Substitutions in a minibinder against an Acidobacteriota RNA-binding protein

The target was an RNA-binding protein from an Acidobacteriota bacterium, possibly a single domain of it.

Target sequence: MPWLIDGSNVLGAMRVDRHSDEAKRGLIRLLGAFARAKQTRVTCIFDGPEPPSFARHLGSVMTVFSAPRTADELIIERASSGRGWNVVTSDRALASRVERRQVRVVQPATLIREMELAASGSEAGEDDWAAYFSDPKNRIDF

Starting minibinder sequence: SSLKAGEYIQDLLFAMLLVSVRRGSKRNAEAVLKVLQEIAEKGTKQDAEDLKSFLKFIEQIIKAM

Folding the sequences together gives this model.
Amino acid sequence: MPWLIDGSNVLGAMRVDRHSDEAKRGLIRLLGAFARAKQTRVTCIFDGPEPPSFARHLGSVMTVFSAPRTADELIIERASSGRGWNVVTSDRALASRVERRQVRVVQPATLIREMELAASGSEAGEDDWAAYFSDPKNRIDF
Amino acid sequence: SSLKAGEYIQDLLFAMLLVSVRRGSKRNAEAVLKVLQEIAEKGTKQDAEDLKSFLKFIEQIIKAM
């Protein structure tokens, strides 16, 4: 089931500047790793105009800037069609407008936990990447 | 190794960052930032460009901690 991300809401939940282009690009990069690990499609919607030179696609992640509409309007429109969605937001008003049998509303904190698990492997502990980097074949070559 | 191996290293660093944020460990988040800064400094110019925005994002996360 594809993912539809209220990007500005997620950045707010991470307590970073939701207006920062660097924060938006950073979130998209984390979502790229998530989409790859989950083998799923992700659409991330930000409020406002598209910044110059912003890449609209990163693998299976598509980025959409809402202006002149609101991000809520686009999220509601997209979530109303298709076979089903995981919609990520902590905005209760938006959640109530998109929630239906085919739409699961996911909290930003739940997304962050799923991203963590997807990147580390579900059974992997903290020791797994320490062991990985101890192997000379896996060291970063500068 | 391959391009997939490079992505795996980045995925592990992302996991370390997310764990650090969840646990409130600013010291561990700073360790992740330092590793990524070394990659950007000692890698190709393309490596530095690819990481530029992500490094600033991590700095914002650490500042919020």
């Amino acid at each position: 089931m594809p993912w539809l991300i209220d990007g500005s809401n997620v950045l707010g939940a991470m307590r970073v500047d939701r207006h920062s282009d660097e924060a938006k690009r950073g979130l998209i990069r984390l979502l790229g790793a998530f989409a790859r690990a989950k083998q799923t499609r992700v659409t991330c919607i930000f409020d406002g105009p598209e910044p110059p030179s912003f890449a609209r696609h990163l693998g299976s992640v598509m980025t959409v800037f809402s202006a002149p509409r609101t991000a809520d309007e686009l999220i509601i429109e997209r979530a109303s069609s298709g076979r089903g969605w995981n919609v990520v937001t902590s905005d209760r008003a938006l959640a109530s407008r998109v929630e239906r049998r085919q739409v699961r509303v996911v909290q930003p904190a739940t997304l962050i936990r799923e991203m963590e698990l997807a990147a580390s492997g579900s059974e992997a502990g903290e020791d797994d990447w320490a062991a990985y980097f101890s192997d000379p074949k896996n060291r970063i070559d500068f | 190794s391959s391009l997939k191996a490079g992505e795996y290293i980045q995925d592990l660093l992302f996991a370390m960052l997310l764990v650090s944020v969840r646990r409130g460990s600013k010291r561990n988040a700073e360790a992740v930032l330092k590793v990524l800064q070394e990659i950007a400094e000692k890698g190709t110019k393309q490596d530095a460009e690819d990481l530029k925005s992500f490094l600033k994002f991590i700095e914002q996360i650490i500042k919020a901690m």

All structures and effects on binding described here were computed, and none has been checked by experiment.

The first variant, Phe57Leu in the binder's third helix, was a far poorer predicted binder than the starting design. Phe57 had rested against target Met14, Ala23, Gly26 and Leu30, and with leucine the complex could not be modeled reliably. Small residues such as alanine and glycine leave room on a helix for a flat ring, and the smaller, branched leucine probably could not cover the same surface. The starting design remained the parent.

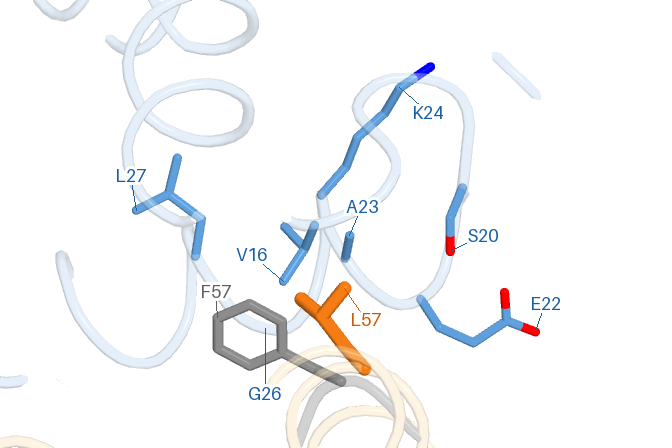
Phe57Leu overlaid on the parent's pose near target Ala23, Gly26 and Leu27, with the old side chain in gray, the new one in orange and target residues in blue. Dashes in these pictures mark polar contacts in a single prediction; the text goes by what most predictions agree on, which may be fewer bonds.

Asp11Trp, in the first helix, lowered predicted affinity and was dropped. The aspartate had formed a salt bridge with target Arg36, whereas the tryptophan lay against target Ala33, Ala37, Ala118 and Ala119. Elsewhere, binder Asn28 and Phe57 gained contacts, but binder Arg23 lost its salt bridge to target Glu126. The added nonpolar contact apparently did not repay the lost charge pairs.

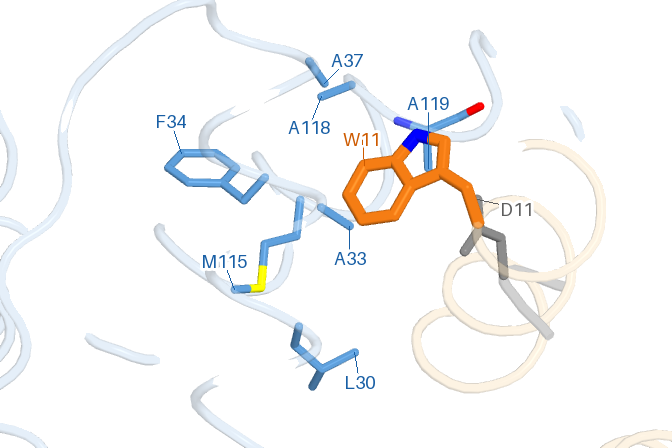
Asp11Trp among target Ala33, Ala37, Ala118 and Ala119.

Leu12Val scored about the same as the parent and was not kept. Neither side chain at this first-helix position touched the target consistently. The model also lost the contact of binder Phe14 with target Ala33 and the salt bridge from binder Lys56 to target Glu22, without evident cost.

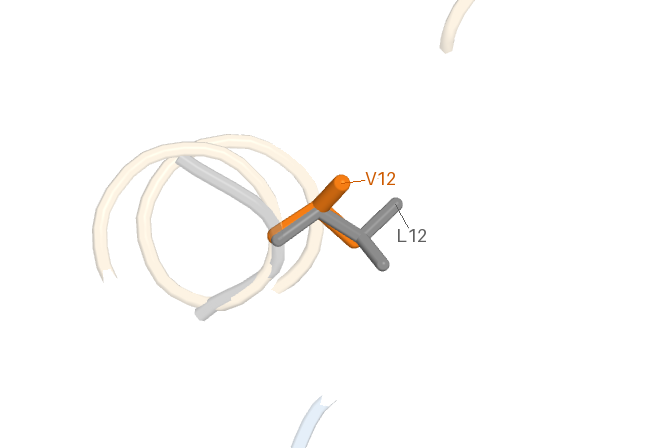
Leu12Val, with the parent overlaid on the variant's pose and no target residue near enough to draw.

Lys56His, in the third helix, underperformed badly in silico and was discarded. The lysine had lain along target Glu22 and paired with its charge, and the histidine variant yielded no dependable binding geometry. Histidine is shorter and mostly neutral, so it may have supplied neither the reach nor the charge. The salt bridge alone is an incomplete explanation, since it had vanished harmlessly in the Leu12Val model.

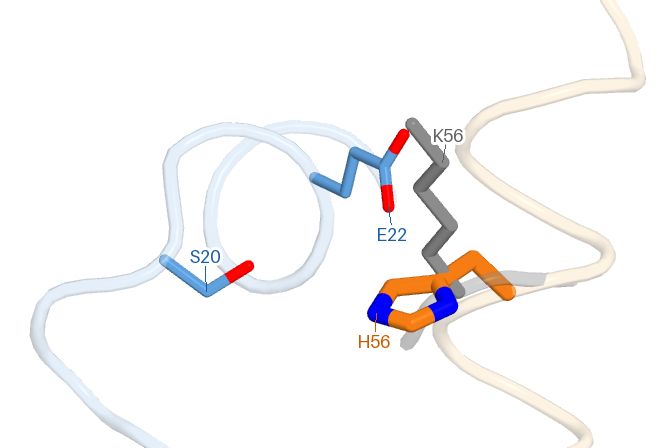
Lys56His beside target Ser20 and Glu22.

With Tyr8Leu, predicted affinity was essentially unchanged, and the parent stayed in place. Neither residue made a lasting contact from this first-helix position, so the ring had little to lose. A new contact between binder Asn28 and target Asp128 brought no clear benefit.

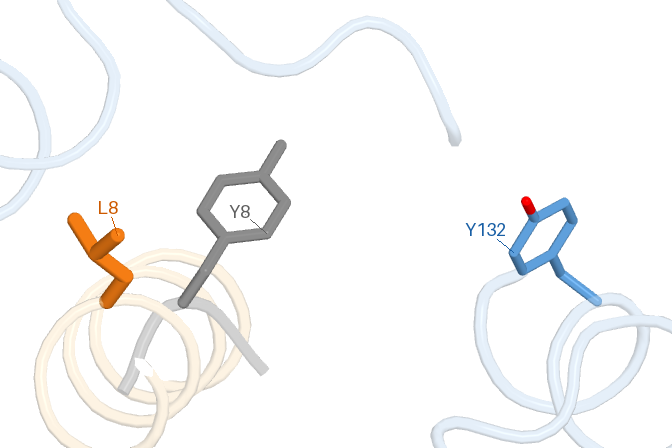
Tyr8Leu near target Tyr132.

Glu7Pro was likewise neutral by the score and was not adopted. The glutamate had only grazed target Arg36, and the proline had no regular partner. Binder Leu3 and Ala5 gained backbone hydrogen bonds to target Asp141, and Leu3 met target Ile140, while binder Phe14 lost target Ala33. Proline usually disrupts a helix, but may have been tolerated this close to the start of the chain.

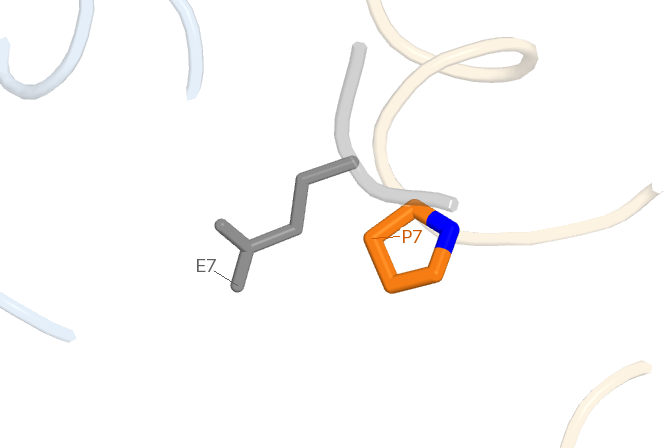
Glu7Pro, with the parent overlaid on the variant's pose and no target residue within drawing range.

Gln60Met, in the third helix, was a better predicted binder and became the new parent. The glutamine had touched target Val16 and formed hydrogen bonds to target Ser20 and the backbone of target Asp17. Methionine kept only the Val16 contact. Nearby, binder Phe57 gained target Leu27 and binder Ile61 lost Val16, while farther off binder Arg22 settled against target Glu116. Exposed hydrogen bonds often contribute little because water can replace them, and a flexible nonpolar chain plausibly suited the valine better.

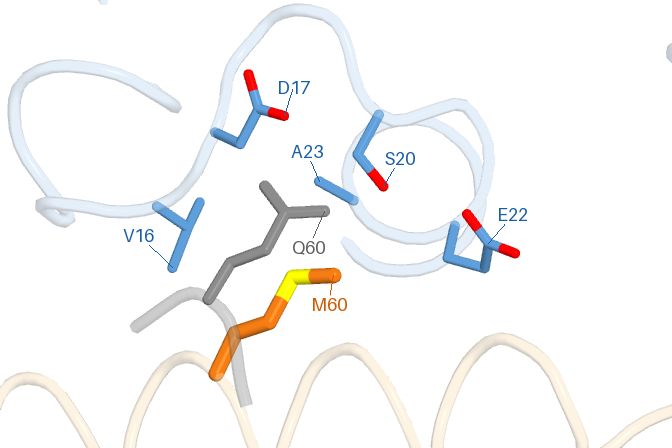
Gln60Met with target Val16, Asp17 and Ser20.

On this new parent, Met16Gln made no appreciable difference to predicted affinity and was set aside. From the first helix, the methionine had contacted target Trp129 and Phe133. Glutamine stayed against Trp129 and added a hydrogen bond to it, but lost Phe133, and binder Ala15, Arg22 and Arg27 each lost a contact. The polar gain and the packing losses may have roughly canceled.

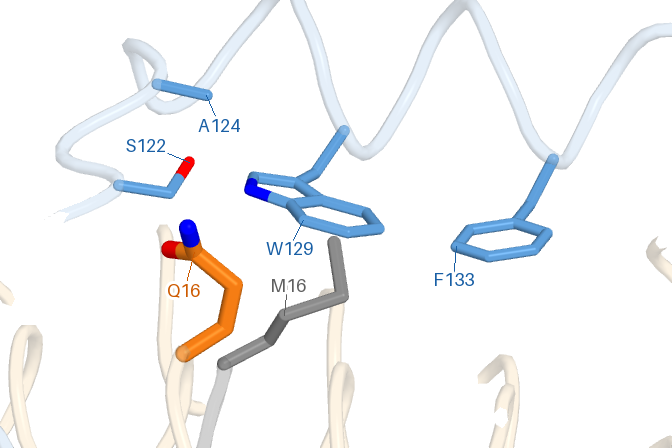
Met16Gln next to target Trp129 and Phe133.

Phe57Leu, now combined with Met60, was again far inferior by the score. In the parent, the ring spanned target Met14, Ala23, Gly26, Leu27 and Leu30, and with leucine the binder's placement became uncertain. The neighboring methionine evidently could not make up for the ring, so Phe57 stayed.

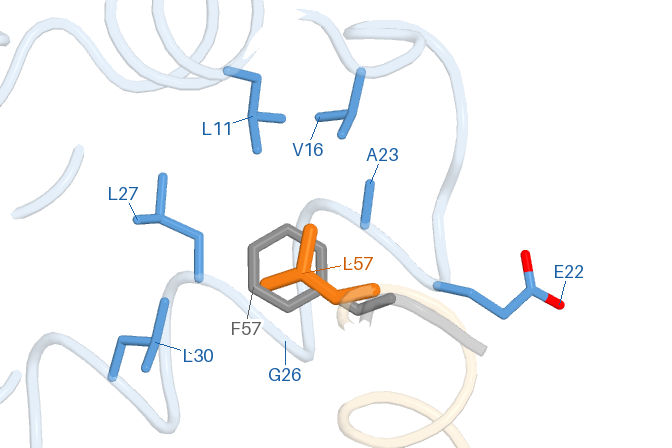
Phe57Leu in the Met60 background, near target Ala23, Gly26, Leu27 and Leu30.

Phe57His was also expected to hurt severely and was not retained. No trustworthy model of the complex emerged. Histidine preserves a flat ring, but one that is smaller and more polar, which suggested that this patch of the target needed hydrophobic surface as well as a planar shape.

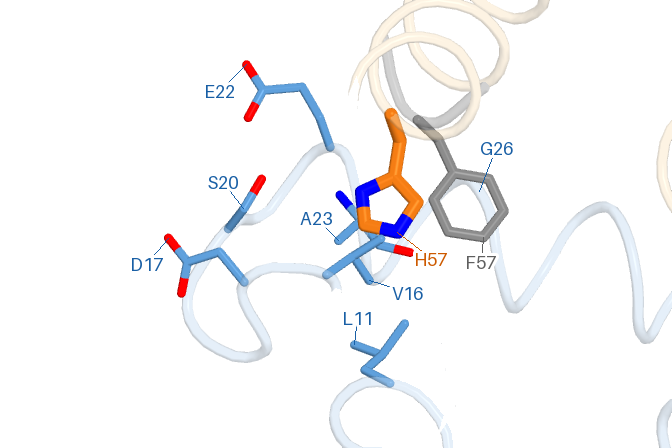
Phe57His overlaid on the parent's pose, near target Val16, Ala23 and Gly26.

Phe14Trp, in the first helix, lowered predicted affinity sharply and was dropped. The phenylalanine had lain against target Arg29 and Leu30. Tryptophan kept both and added target Ala33, while binder Leu18 lost target Ile112. These small shifts do not explain so large a decline, although the bulkier ring may have fitted poorly between the helices.

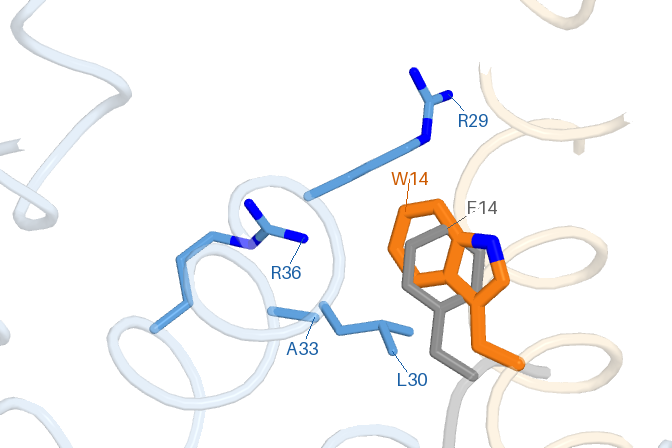
Phe14Trp against target Arg29, Leu30 and Ala33.

Phe57Tyr gave a much poorer predicted binder, and the parent was kept. The phenylalanine's contacts around target Ala23, Gly26 and Leu30 gave way to an unreliable model. Tyrosine adds only a hydroxyl, so the likely problem was a lack of room, or of a hydrogen-bonding partner, at the tip of the ring.

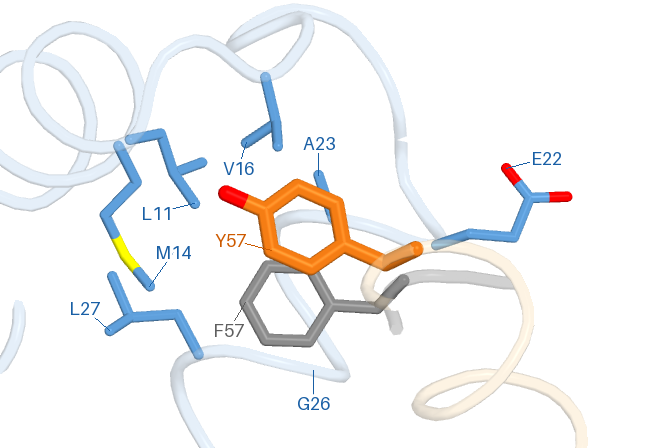
Phe57Tyr overlaid on the parent's pose, near target Met14, Ala23, Gly26 and Leu27.

Ala64Asp, at the end of the third helix, underperformed in silico and was not carried forward. The alanine's backbone had formed a hydrogen bond with target Arg15, and the aspartate replaced this with side-chain contact and a salt bridge. Binder Phe57 traded target Leu27 for Val16, while binder Leu13 gained target Ile140 and binder Leu18 lost target Ile112. An exposed charge pair may have been worth less than the backbone bond, and a negative charge is also generally unfavorable at a helix's C-terminal end.

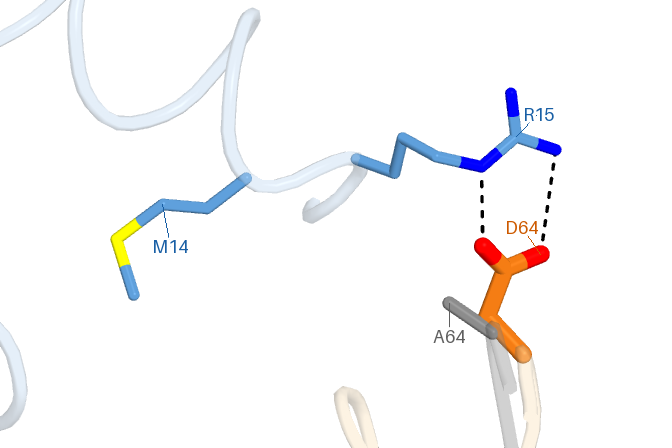
Ala64Asp beside target Met14 and Arg15.

Ser20Ala left predicted binding where it was, so the serine remained. Both residues only brushed target Trp129 from the first helix, and the hydroxyl seemed dispensable. Binder Leu18 lost target Ile112 here too, which argued against blaming that contact for the declines with Phe14Trp and Ala64Asp.

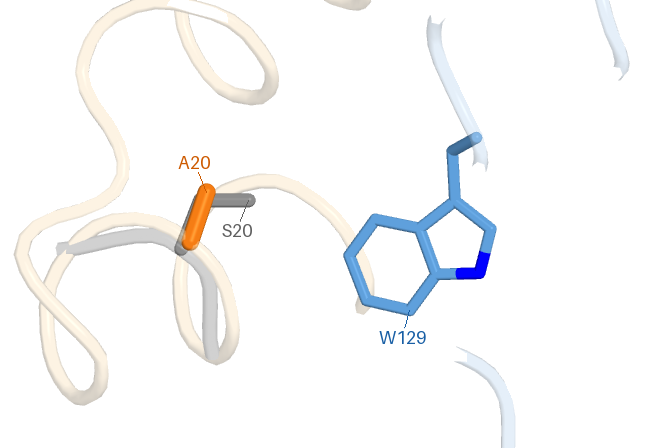
Binder Ser20Ala near target Trp129.

Leu13Tyr, in the first helix, was inferior by the score and was discarded. The leucine had contacted target Phe133, and tyrosine kept that partner while reaching target Ile140. The only contact lost was again that between binder Leu18 and target Ile112, so the contacts offer no clear explanation. A rigid ring with a polar tip may have suited this nonpolar spot less well.

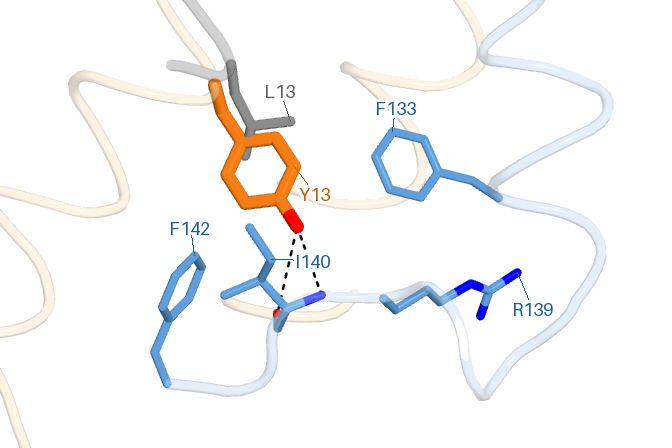
Leu13Tyr with target Phe133, Arg139, Ile140 and Phe142.

Leu18Tyr, also in the first helix, raised predicted affinity greatly and became the parent, with Met60 retained. The leucine had touched target Ile112, Met115 and Glu116. Tyrosine kept Glu116 but otherwise engaged target Met14 and Leu30, part of the hydrophobic surface used by binder Phe57. The longer aromatic side chain probably filled space that leucine could not reach. The surroundings shifted as well: binder Asp11 moved its salt bridge from target Arg36 to Arg29 and met target Gly32, and binder Tyr8 came to rest on Arg36. Binder Gln10 lost its hydrogen bond to Arg29, and binder Phe14 lost Leu30. Some of the benefit may therefore have come from this resettling of the helix.

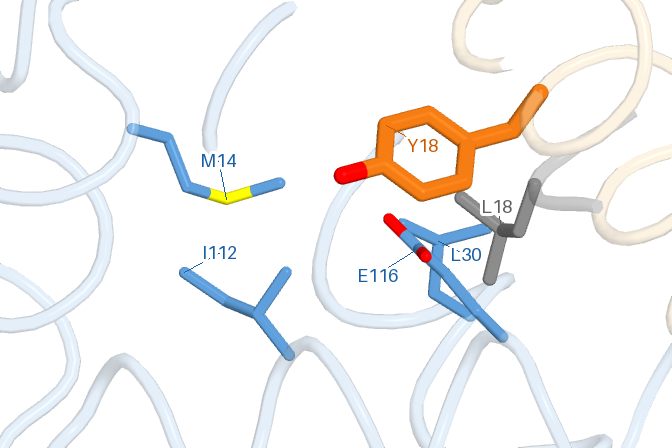
Leu18Tyr, with the previous parent overlaid on the variant's pose, among target Met14, Leu30, Ile112 and Glu116.

Val35Tyr, in the second helix, performed about as well in silico as the new parent and was not kept. The valine had contacted target Phe133 and Ile140. Tyrosine held both, added target Arg139 and formed a hydrogen bond to the Ile140 backbone, while binder Glu38 exchanged its contact with target Phe142 for a salt bridge to Arg139. The target's C-terminal tail may be flexible enough that extra contacts there earned little.

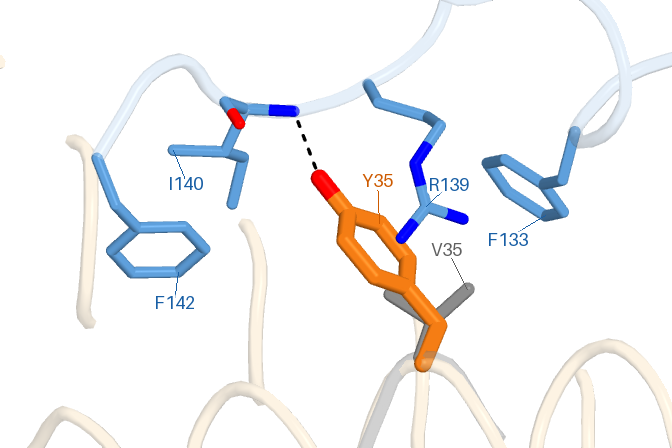
Val35Tyr with target Phe133, Arg139, Ile140 and Phe142.

Ser53Thr, in the third helix, was expected neither to help nor to hurt, and the parent stood. The serine had made only glancing contact with target Glu22 and Arg25, and threonine sat more firmly against both. Binder Asp50 also gained contact with target Arg29, and binder Met60 with target Ala23. An extra methyl group against exposed, charged side chains probably buried too little to matter.

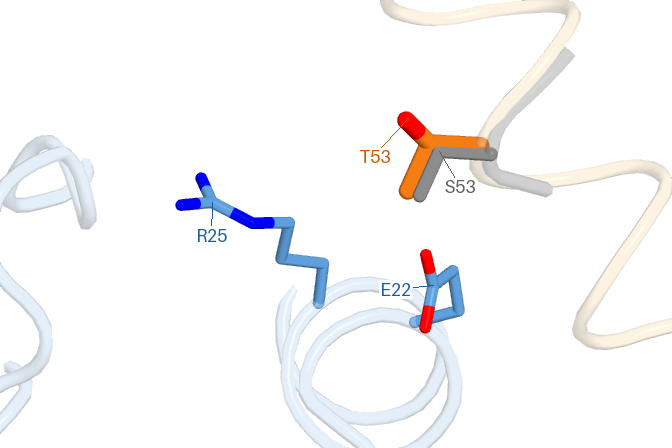
Ser53Thr beside target Glu22 and Arg25.

Phe57Tyr, repeated on the parent carrying Tyr18, again lowered predicted affinity steeply and was dropped. The phenylalanine had covered target Ala23, Gly26 and Leu30, and with tyrosine the binder could not be placed with any certainty. The hydroxyl appeared no more acceptable in this background than before.

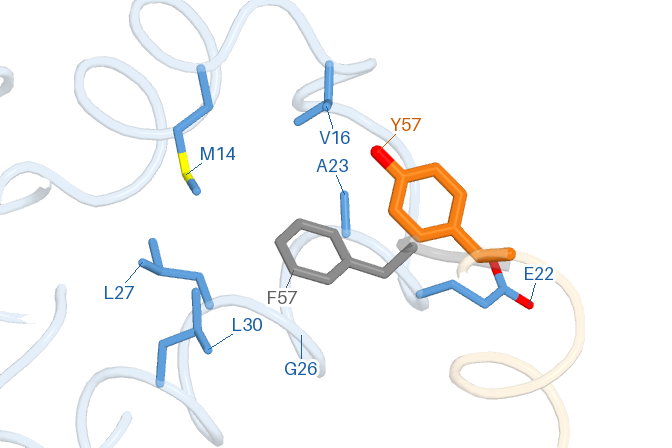
Phe57Tyr overlaid on the pose of the Tyr18 parent, near target Ala23, Gly26 and Leu30.

The best design overall carried Gln60Met and Leu18Tyr. It was a far better predicted binder than the starting design, and its interface was modeled with confidence.

Final minibinder sequence: SSLKAGEYIQDLLFAMLYVSVRRGSKRNAEAVLKVLQEIAEKGTKQDAEDLKSFLKFIEMIIKAM

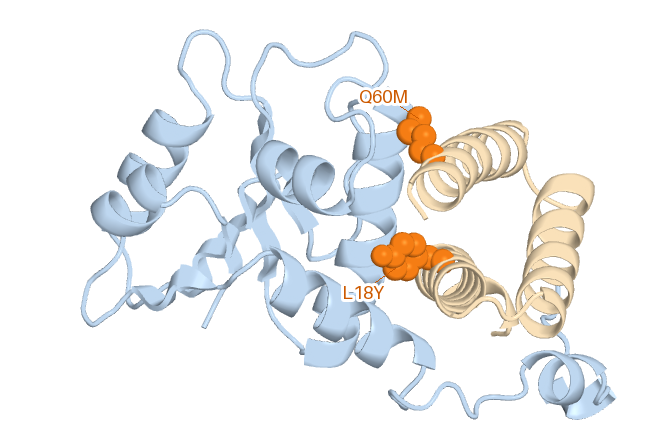
The final complex, with the target in pale blue, the binder in pale orange and the substituted side chains Tyr18 and Met60 as orange spheres.

For this target, the predictions favor a hydrophobic center covering its Met14, Ala23, Gly26 and Leu30. Binder position 57 needed phenylalanine, since leucine, histidine and tyrosine were all far worse by the score. Position 18 preferred a tyrosine reaching target Met14 and Leu30, position 14 preferred phenylalanine to tryptophan, and position 60 preferred methionine to glutamine beside target Val16. Binder Phe54 also lay on this center, although it was never varied.

Around the center, the models favor keeping a long, positive side chain at binder position 56 for target Glu22, and an aspartate at position 11 near target Arg29 and Arg36. Binder Arg22, Arg23, Arg27 and Asp50 formed further salt bridges whose importance was untested. Binder Leu13, Met16 and Val35 and their neighbors held the target's C-terminal stretch around Trp129, Phe133 and Ile140, where none of the substitutions improved the prediction. Positions 7, 8, 12, 20 and 53 tolerated the substitutions tried, though 7 and 8 were tested only before they made firm contacts in the final model.

The predictions argue against replacing Phe57, putting histidine at position 56, adding bulky rings at positions 11, 13 or 14, or placing an aspartate at position 64. They also caution against judging a substitution by its new contacts alone, because several variants gained contacts with no rise in predicted affinity, while Gln60Met gave up hydrogen bonds and was expected to bind better.